# Mutating an antibody Fv against MsrB

The target is peptide methionine sulfoxide reductase MsrB from Teredinibacter turnerae.

Target sequence (residues unprefixed): MSDHNLKDDDYWRSKLTDEEFRICREKGTEMPFSGKYVDTTEAGTYLCRCCNTPLFKSLAKFDAGCGWPSFFEPLEKGVITEEMDTSLGMVRTEIMCEACGCHLGHVFTDGPQPTGLRYCVNSASIQFEEEKNQS

Starting Fv (heavy chain H:, light chain L:, each numbered sequentially): VH: EVQLVQSGAEVKKPGSSVKVSCKASGYTFNKFAYSWVRQAPGQGLEWMGVIYIKYRAINYAQKFQGRVTITADESTSTAYMELSSLRSEDTAVYYCARFSPSGDDKRMYWGQGTLVTVSS VL: NFMLTQPHSVSESPGKTVTISCTRSSGSIRSDYVQWYQQRPGSAPTTVIYEFKKRASGVPDRFSGSIDSSSNSASLTISGLKTEDEADYYCQSYEAYKIIMVFGGGTKLTVL

Backbone model:
Amino acid sequence: MSDHNLKDDDYWRSKLTDEEFRICREKGTEMPFSGKYVDTTEAGTYLCRCCNTPLFKSLAKFDAGCGWPSFFEPLEKGVITEEMDTSLGMVRTEIMCEACGCHLGHVFTDGPQPTGLRYCVNSASIQFEEEKNQS
Amino acid sequence: EVQLVQSGAEVKKPGSSVKVSCKASGYTFNKFAYSWVRQAPGQGLEWMGVIYIKYRAINYAQKFQGRVTITADESTSTAYMELSSLRSEDTAVYYCARFSPSGDDKRMYWGQGTLVTVSS
Amino acid sequence: NFMLTQPHSVSESPGKTVTISCTRSSGSIRSDYVQWYQQRPGSAPTTVIYEFKKRASGVPDRFSGSIDSSSNSASLTISGLKTEDEADYYCQSYEAYKIIMVFGGGTKLTVL
Repeated sequence: MSDHNLKDDDYWRSKLTDEEFRICREKGTEMPFSGKYVDTTEAGTYLCRCCNTPLFKSLAKFDAGCGWPSFFEPLEKGVITEEMDTSLGMVRTEIMCEACGCHLGHVFTDGPQPTGLRYCVNSASIQFEEEKNQS
Repeated sequence: EVQLVQSGAEVKKPGSSVKVSCKASGYTFNKFAYSWVRQAPGQGLEWMGVIYIKYRAINYAQKFQGRVTITADESTSTAYMELSSLRSEDTAVYYCARFSPSGDDKRMYWGQGTLVTVSS
Repeated sequence: NFMLTQPHSVSESPGKTVTISCTRSSGSIRSDYVQWYQQRPGSAPTTVIYEFKKRASGVPDRFSGSIDSSSNSASLTISGLKTEDEADYYCQSYEAYKIIMVFGGGTKLTVL
């Protein structure tokens, strides 16, 4: 099951672009407003870019105005792990894909109802799978 | 072709304000971000702030917070930087610089610079 | 915030190789892309390297960028030095969550 957690950096470098690897595997952050999902409004599911585990649904996505895709909750309990991240001058909570350890970004407590949470996610860490439209 | 043309040199007295313009041509103005960077004589580059046009997001360097105002006019494809309460230490060349937050070419393109001299 | 530290000056003979370092004071050098700018006297800066190691269009392949996680630094390397390479060189990075650009102090390259 956790085969993805056993993969080394060489494996991920072969699967990911340099930018995706820097973000997903080296805990980098993409430029604000640079990601392809900042403005996405289509219905669908956001998958882990590394392992394709479903992480967020479009229904939980909201416009935070912060420069990164934002969600008020994960798709289901347990798909995202959290770790304390103590950077100079602030305390943040890192979020990662439970299945493969992909760095996603950080979660904050300034989000909207119903959760009060803002999952601030790099577009490079996720892949959108559009729900089949009926147009 | 991408071009950033800045307003001409200015001589200002201490305590006054200066507003420098940066007119963009050859591309869609609102798809980019614009930084302002200054360089005092014989000194290095000093970032002042940025505006992301499409998102109307603005951020200032802490050193200039309260004295700098960055704005843009989409109808004229022009970004502006205004620095108030000028001091002799504000004598510098002021550059605007454009970059795309997304896309294939994320290089920074620089205007020609505007010399602002603050003297009593 | 973090600082980017560059040597104040470097010099080298034509045809030789020079490396200019850019050391990040806190947080990982890999967290945020590093750019390199060249500034000749009296001119605006121009981009030579972006996103750690990508050469800007028109920049000769004797210019290269690299990073080293163990020293927490980025480097600009210029091989086959030419007299026209004499300029000031700046590294620049970002503090992503604050939408802040950070410039190194600059390095004056003299070609003797």

Every structure and outcome here is a computed view of the interface, not a laboratory measurement.

## Step 1: L:Arg30Ile

In CDR-L1, L:Arg30 lies against the target's Glu26 and forms a salt bridge with it. What happens with an uncharged isoleucine?

Result: Predicted affinity rises sharply, and this design becomes the incumbent, the base for further mutations. L:Ile30 touches Arg22 and Glu26, and its backbone hydrogen-bonds to Arg22. Elsewhere, L:Glu95 reaches Leu88. The loop may settle better in this particular background, which need not mean that the site demands isoleucine.

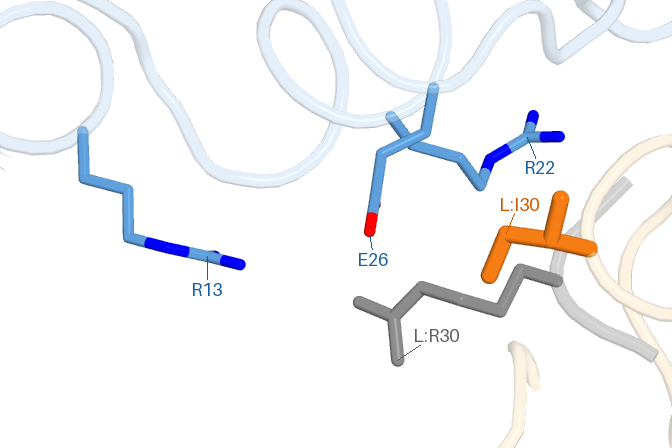
L:Arg30Ile, with the old side chain gray, the new one orange, and target residues Arg13, Arg22 and Glu26 blue. Throughout, dashed lines are the polar contacts of just the one model drawn; the text follows the consensus of the predictions, so the two can differ.

## Step 2: H:Tyr52Val

H:Tyr52, in CDR-H2, rests on Pro32 and Phe33. How does the smaller valine compare?

Result: The mutation is predicted to be harmful and is dropped. Valine keeps only Phe33, while H:Tyr55 and H:Ala57 both lose that residue. The tyrosine ring probably helps position the whole loop.

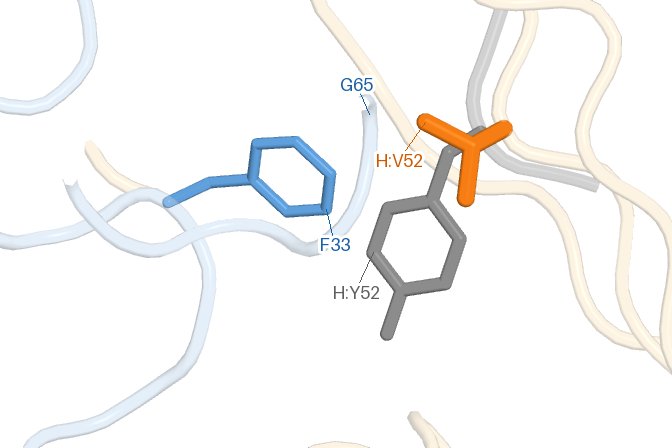
H:Tyr52Val near the target's Phe33 and Gly65, with the old binder overlaid on the new pose.

## Step 3: H:Met108Tyr/L:Ala96Val

H:Met108 in CDR-H3 has no consistent target contact, while L:Ala96 in CDR-L3 touches Thr29 and Trp68. What does enlarging both do?

Result: The pair is predicted to diminish binding, so the incumbent stays. H:Tyr108 finds no stable partner. L:Val96 adds Met31 and Pro32, but H:Phe99 loses Met31, H:Pro101 loses Phe33, and the H:Lys54 salt bridge to Asp39 breaks. Neither mutation can be blamed alone.

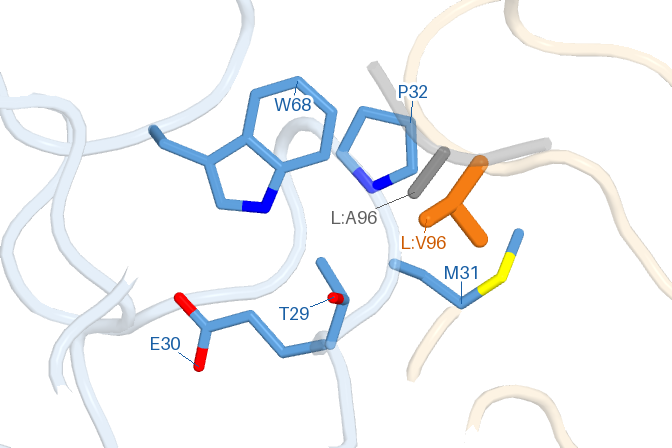
L:Ala96Val beside the target's Thr29, Met31, Pro32 and Trp68.

## Step 4: L:Ala96Tyr

L:Ala96 meets Thr29 and Trp68 with just a methyl side chain. What if it becomes tyrosine?

Result: The change is predicted to be harmless but no improvement, and alanine stays. Tyrosine spans Thr29 through Pro32, yet both it and L:Tyr97 lose Trp68. The gains and losses may cancel.

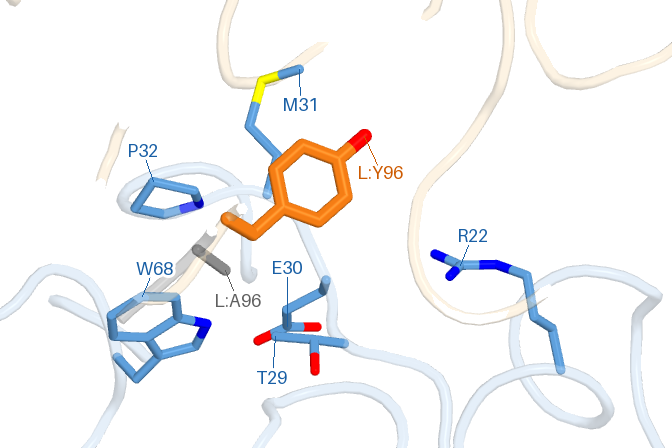
L:Ala96Tyr with the target's Thr29 through Pro32 and Trp68.

## Step 5: H:Lys106Arg/L:Ile30Arg

H:Lys106 in CDR-H3 grazes Met31, and L:Ile30 contacts Arg22 and Glu26. How does arginine fare at both positions?

Result: Predicted affinity falls, and neither mutation is kept. H:Arg106 only brushes Met31 and Ser34. L:Arg30 regains the Glu26 salt bridge but loses Arg22, which now lies near the positively charged L:Lys98. That repulsion may contribute, though the two mutations' effects cannot be separated here.

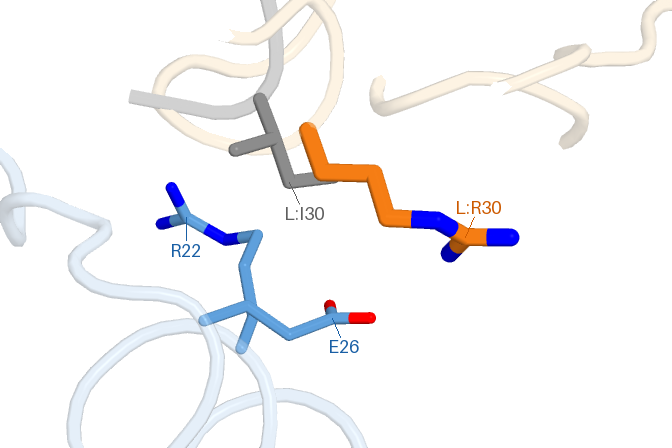
L:Ile30Arg next to the target's Arg22 and Glu26.

## Step 6: L:Tyr97Phe

L:Tyr97 in CDR-L3 sits among Thr29, Trp68, His106 and Cys120, hydrogen-bonding to His106. What follows from removing its hydroxyl?

Result: The mutation is predicted to boost binding and joins the incumbent. Phenylalanine loses the hydrogen bond but keeps those neighbors and adds Gly105 and Asn122. The L:Ala96 backbone also bonds to Arg92. A plain ring likely fits this pocket better, since burying a hydroxyl can cost more than its hydrogen bond repays.

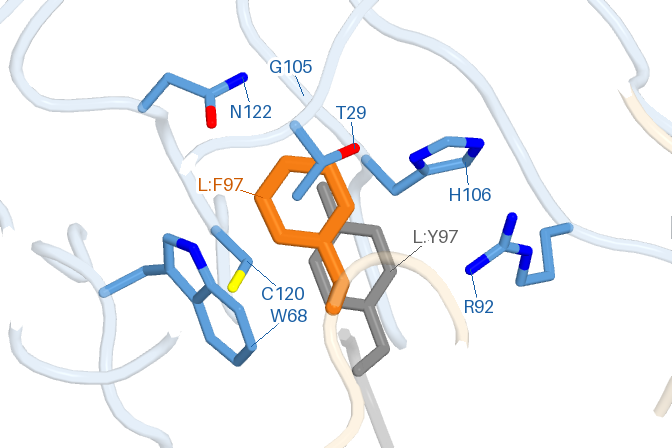
L:Tyr97Phe among the target's Thr29, Trp68, Gly105, His106, Cys120 and Asn122.

## Step 7: L:Tyr94Phe

L:Tyr94, also in CDR-L3, leans on Met31. Does its hydroxyl matter?

Result: Predicted affinity holds steady, and the incumbent is retained. Phenylalanine still meets Met31, suggesting that the ring supplies this contact.

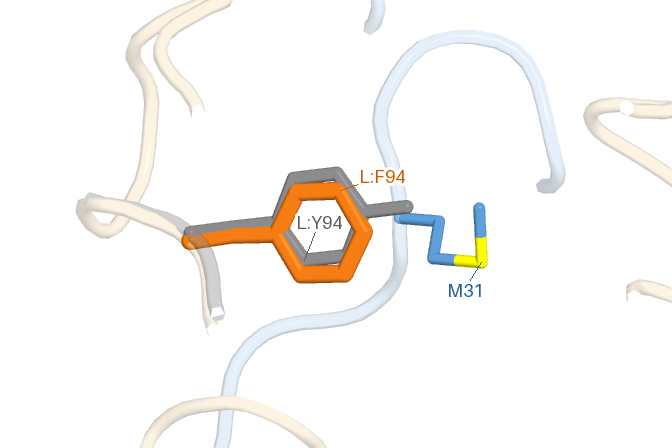
L:Tyr94Phe beside the target's Met31.

## Step 8: L:Glu95Phe

L:Glu95 in CDR-L3 only skims Leu88 and Met90. How does an aromatic ring do beside these hydrophobic residues?

Result: The swap is predicted to be neutral and is not adopted. L:Phe95 settles against Leu88, but hydrogen bonds from H:Tyr55 to Asp39 and from L:Ala96 to Arg92 disappear, perhaps offsetting the new packing.

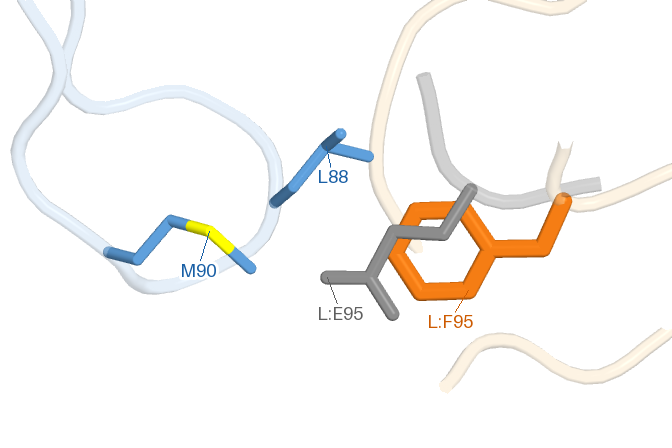
L:Glu95Phe near the target's Leu88 and Met90.

## Step 9: L:Ile30Arg

L:Ile30 now touches Arg22 and bonds to it through the backbone. What does arginine alone do, with L:Phe97 in place?

Result: Predicted binding is about the same, so isoleucine stays. Arginine keeps the backbone bond and restores the Glu26 salt bridge. It lacks that backbone bond in the starting design and in step 5, which may explain why it is better tolerated here.

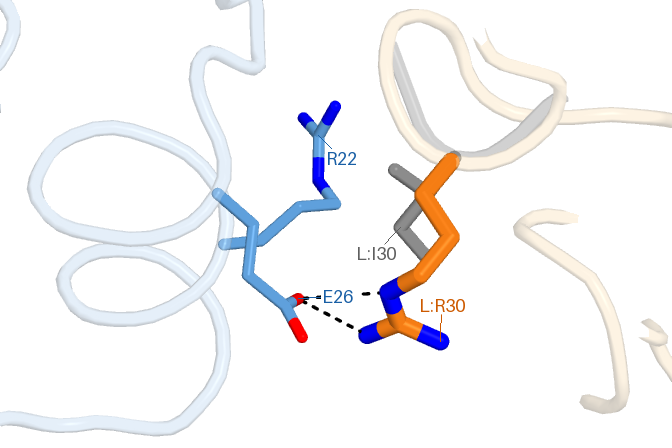
L:Ile30Arg with the target's Arg22 and Glu26.

## Step 10: L:Ile30Arg/L:Ile99Lys

L:Ile30 contacts Arg22, while L:Ile99 in CDR-L3 lies against Pro32 and Phe33. What if both become positively charged?

Result: Together they are predicted to be harmless, without displacing the incumbent. L:Arg30 trades Arg22 for the Glu26 salt bridge. L:Lys99 keeps both neighbors and hydrogen-bonds to the Cys66 backbone, its long carbon chain plausibly standing in for isoleucine. The backbone bond to Arg22 is absent, so that bond cannot fully explain the outcomes at L:30.

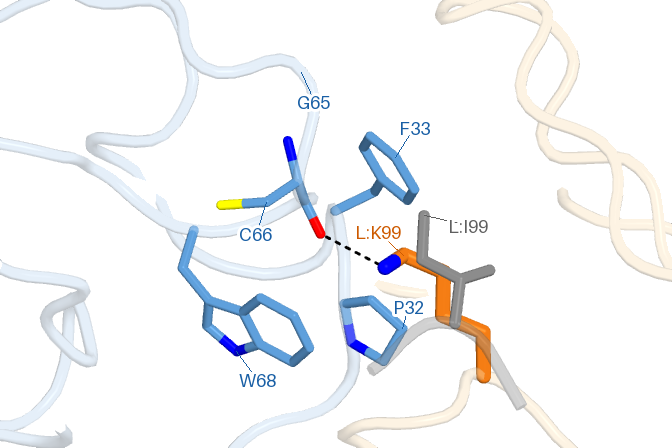
L:Ile99Lys near the target's Pro32, Phe33 and Cys66.

## Step 11: L:Tyr94Phe/L:Phe97Tyr

L:Tyr94 touches Met31, and L:Phe97 occupies the pocket by Trp68 and His106. What comes of moving the hydroxyl from one ring to the other?

Result: The exchange is predicted to be harmful and is discarded. L:Phe94 keeps Met31. L:Tyr97 hydrogen-bonds to Asn122 and reaches Phe108, but L:Ala96 loses its bond to Arg92. Because L:Tyr94Phe alone is neutral, the hydroxyl at L:97 is the likely cause, in agreement with step 6.

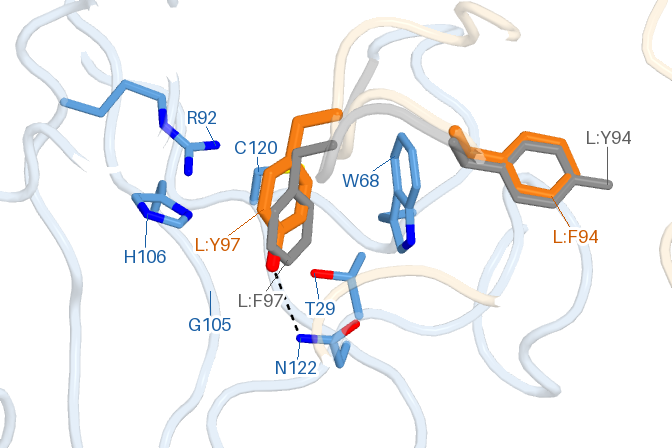
L:Tyr94Phe/L:Phe97Tyr with the target's Trp68, Arg92, His106 and Asn122.

## Step 12: H:Pro101Met

H:Pro101 in CDR-H3 rests against Phe33. How does a longer, flexible side chain perform?

Result: Predicted affinity falls, and proline remains. Methionine keeps Phe33 and adds Ser34, so the contacts do not explain the decline. Proline's rigidity may help hold the loop in shape.

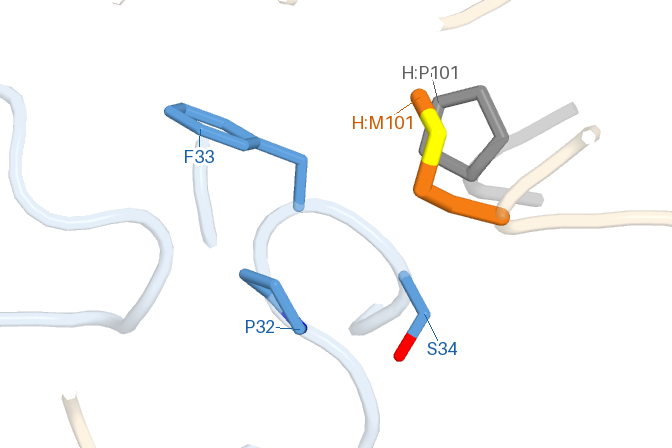
H:Pro101Met beside the target's Pro32, Phe33 and Ser34.

## Step 13: L:Ile30Gly

L:Ile30 engages Arg22 through packing and a backbone hydrogen bond. What happens with no side chain at all?

Result: Predicted binding hardly changes, and the incumbent stands. Glycine makes only glancing contact with Arg22, and the heavy chain's polar links to Asp39 vanish. In this background, neither the isoleucine nor those links appear essential.

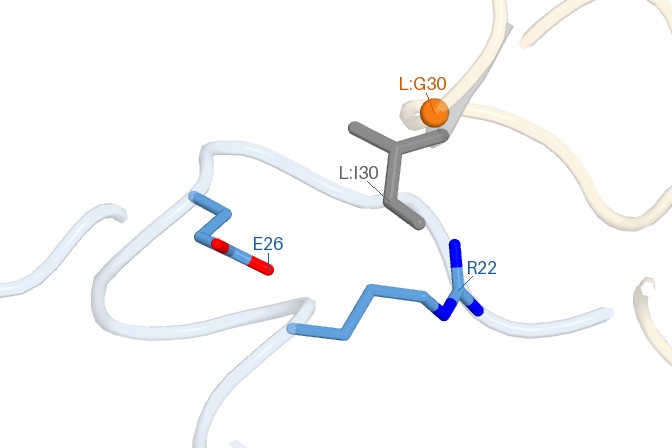
L:Ile30Gly near the target's Arg22 and Glu26.

## Step 14: L:Ser26Tyr/L:Ser31Tyr

In CDR-L1, L:Ser26 scarcely reaches Ser87 and Leu88, while L:Ser31 makes backbone hydrogen bonds to Arg22 and Thr29. What do two tyrosines change?

Result: The pair is predicted to be helpful and enters the incumbent. L:Tyr26 covers Leu88 and Gly89. L:Tyr31 retains the backbone bonds and adds Lys27 and Leu88. Nearby, Arg92 gains a salt bridge with L:Glu95 but also sits close to the like-charged L:Lys98. Broader packing around Leu88 probably drives the gain, though neither tyrosine is tested alone.

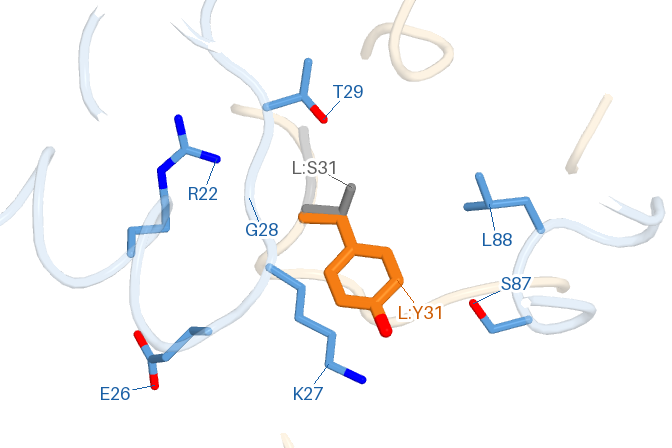
L:Ser31Tyr among the target's Arg22, Lys27, Thr29 and Leu88.

## The final design: L:Ser26Tyr/L:Arg30Ile/L:Ser31Tyr/L:Tyr97Phe

The best design overall is predicted to bind far better than the start, and its interface is modelled with moderate confidence.

Final sequence: VH: EVQLVQSGAEVKKPGSSVKVSCKASGYTFNKFAYSWVRQAPGQGLEWMGVIYIKYRAINYAQKFQGRVTITADESTSTAYMELSSLRSEDTAVYYCARFSPSGDDKRMYWGQGTLVTVSS VL: NFMLTQPHSVSESPGKTVTISCTRSYGSIIYDYVQWYQQRPGSAPTTVIYEFKKRASGVPDRFSGSIDSSSNSASLTISGLKTEDEADYYCQSYEAFKIIMVFGGGTKLTVL

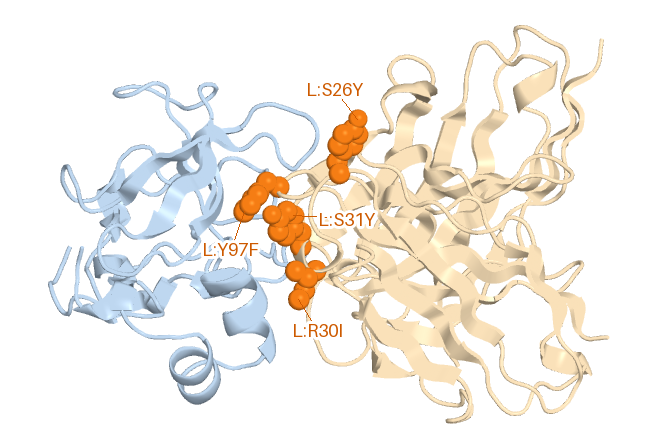
The final complex, with the target pale blue, the binder pale orange, and side chains that differ from the start as orange spheres.

## What MsrB wants from a binder

The predictions favor phenylalanine over tyrosine at L:97, in the pocket lined by Trp68, His106 and Cys120. They also favor tyrosines together at L:26 and L:31 around Leu88, with the L:31 backbone bonded to Arg22 and Thr29. Isoleucine at L:30 brings a large early gain, although arginine and glycine do about as well once L:Phe97 is present.

Along the target's Met31 to Phe33 stretch, the predictions favor keeping the ring of H:Tyr52 and the rigid H:Pro101. Either tyrosine or phenylalanine serves at L:94.

The changes to avoid are valine at H:52, methionine at H:101, a hydroxyl on the L:97 ring, and the pairs H:Met108Tyr/L:Ala96Val and H:Lys106Arg/L:Ile30Arg. Aromatic bulk at L:95 or L:96 offers no predicted benefit, apparently because the new contacts come at the expense of existing ones.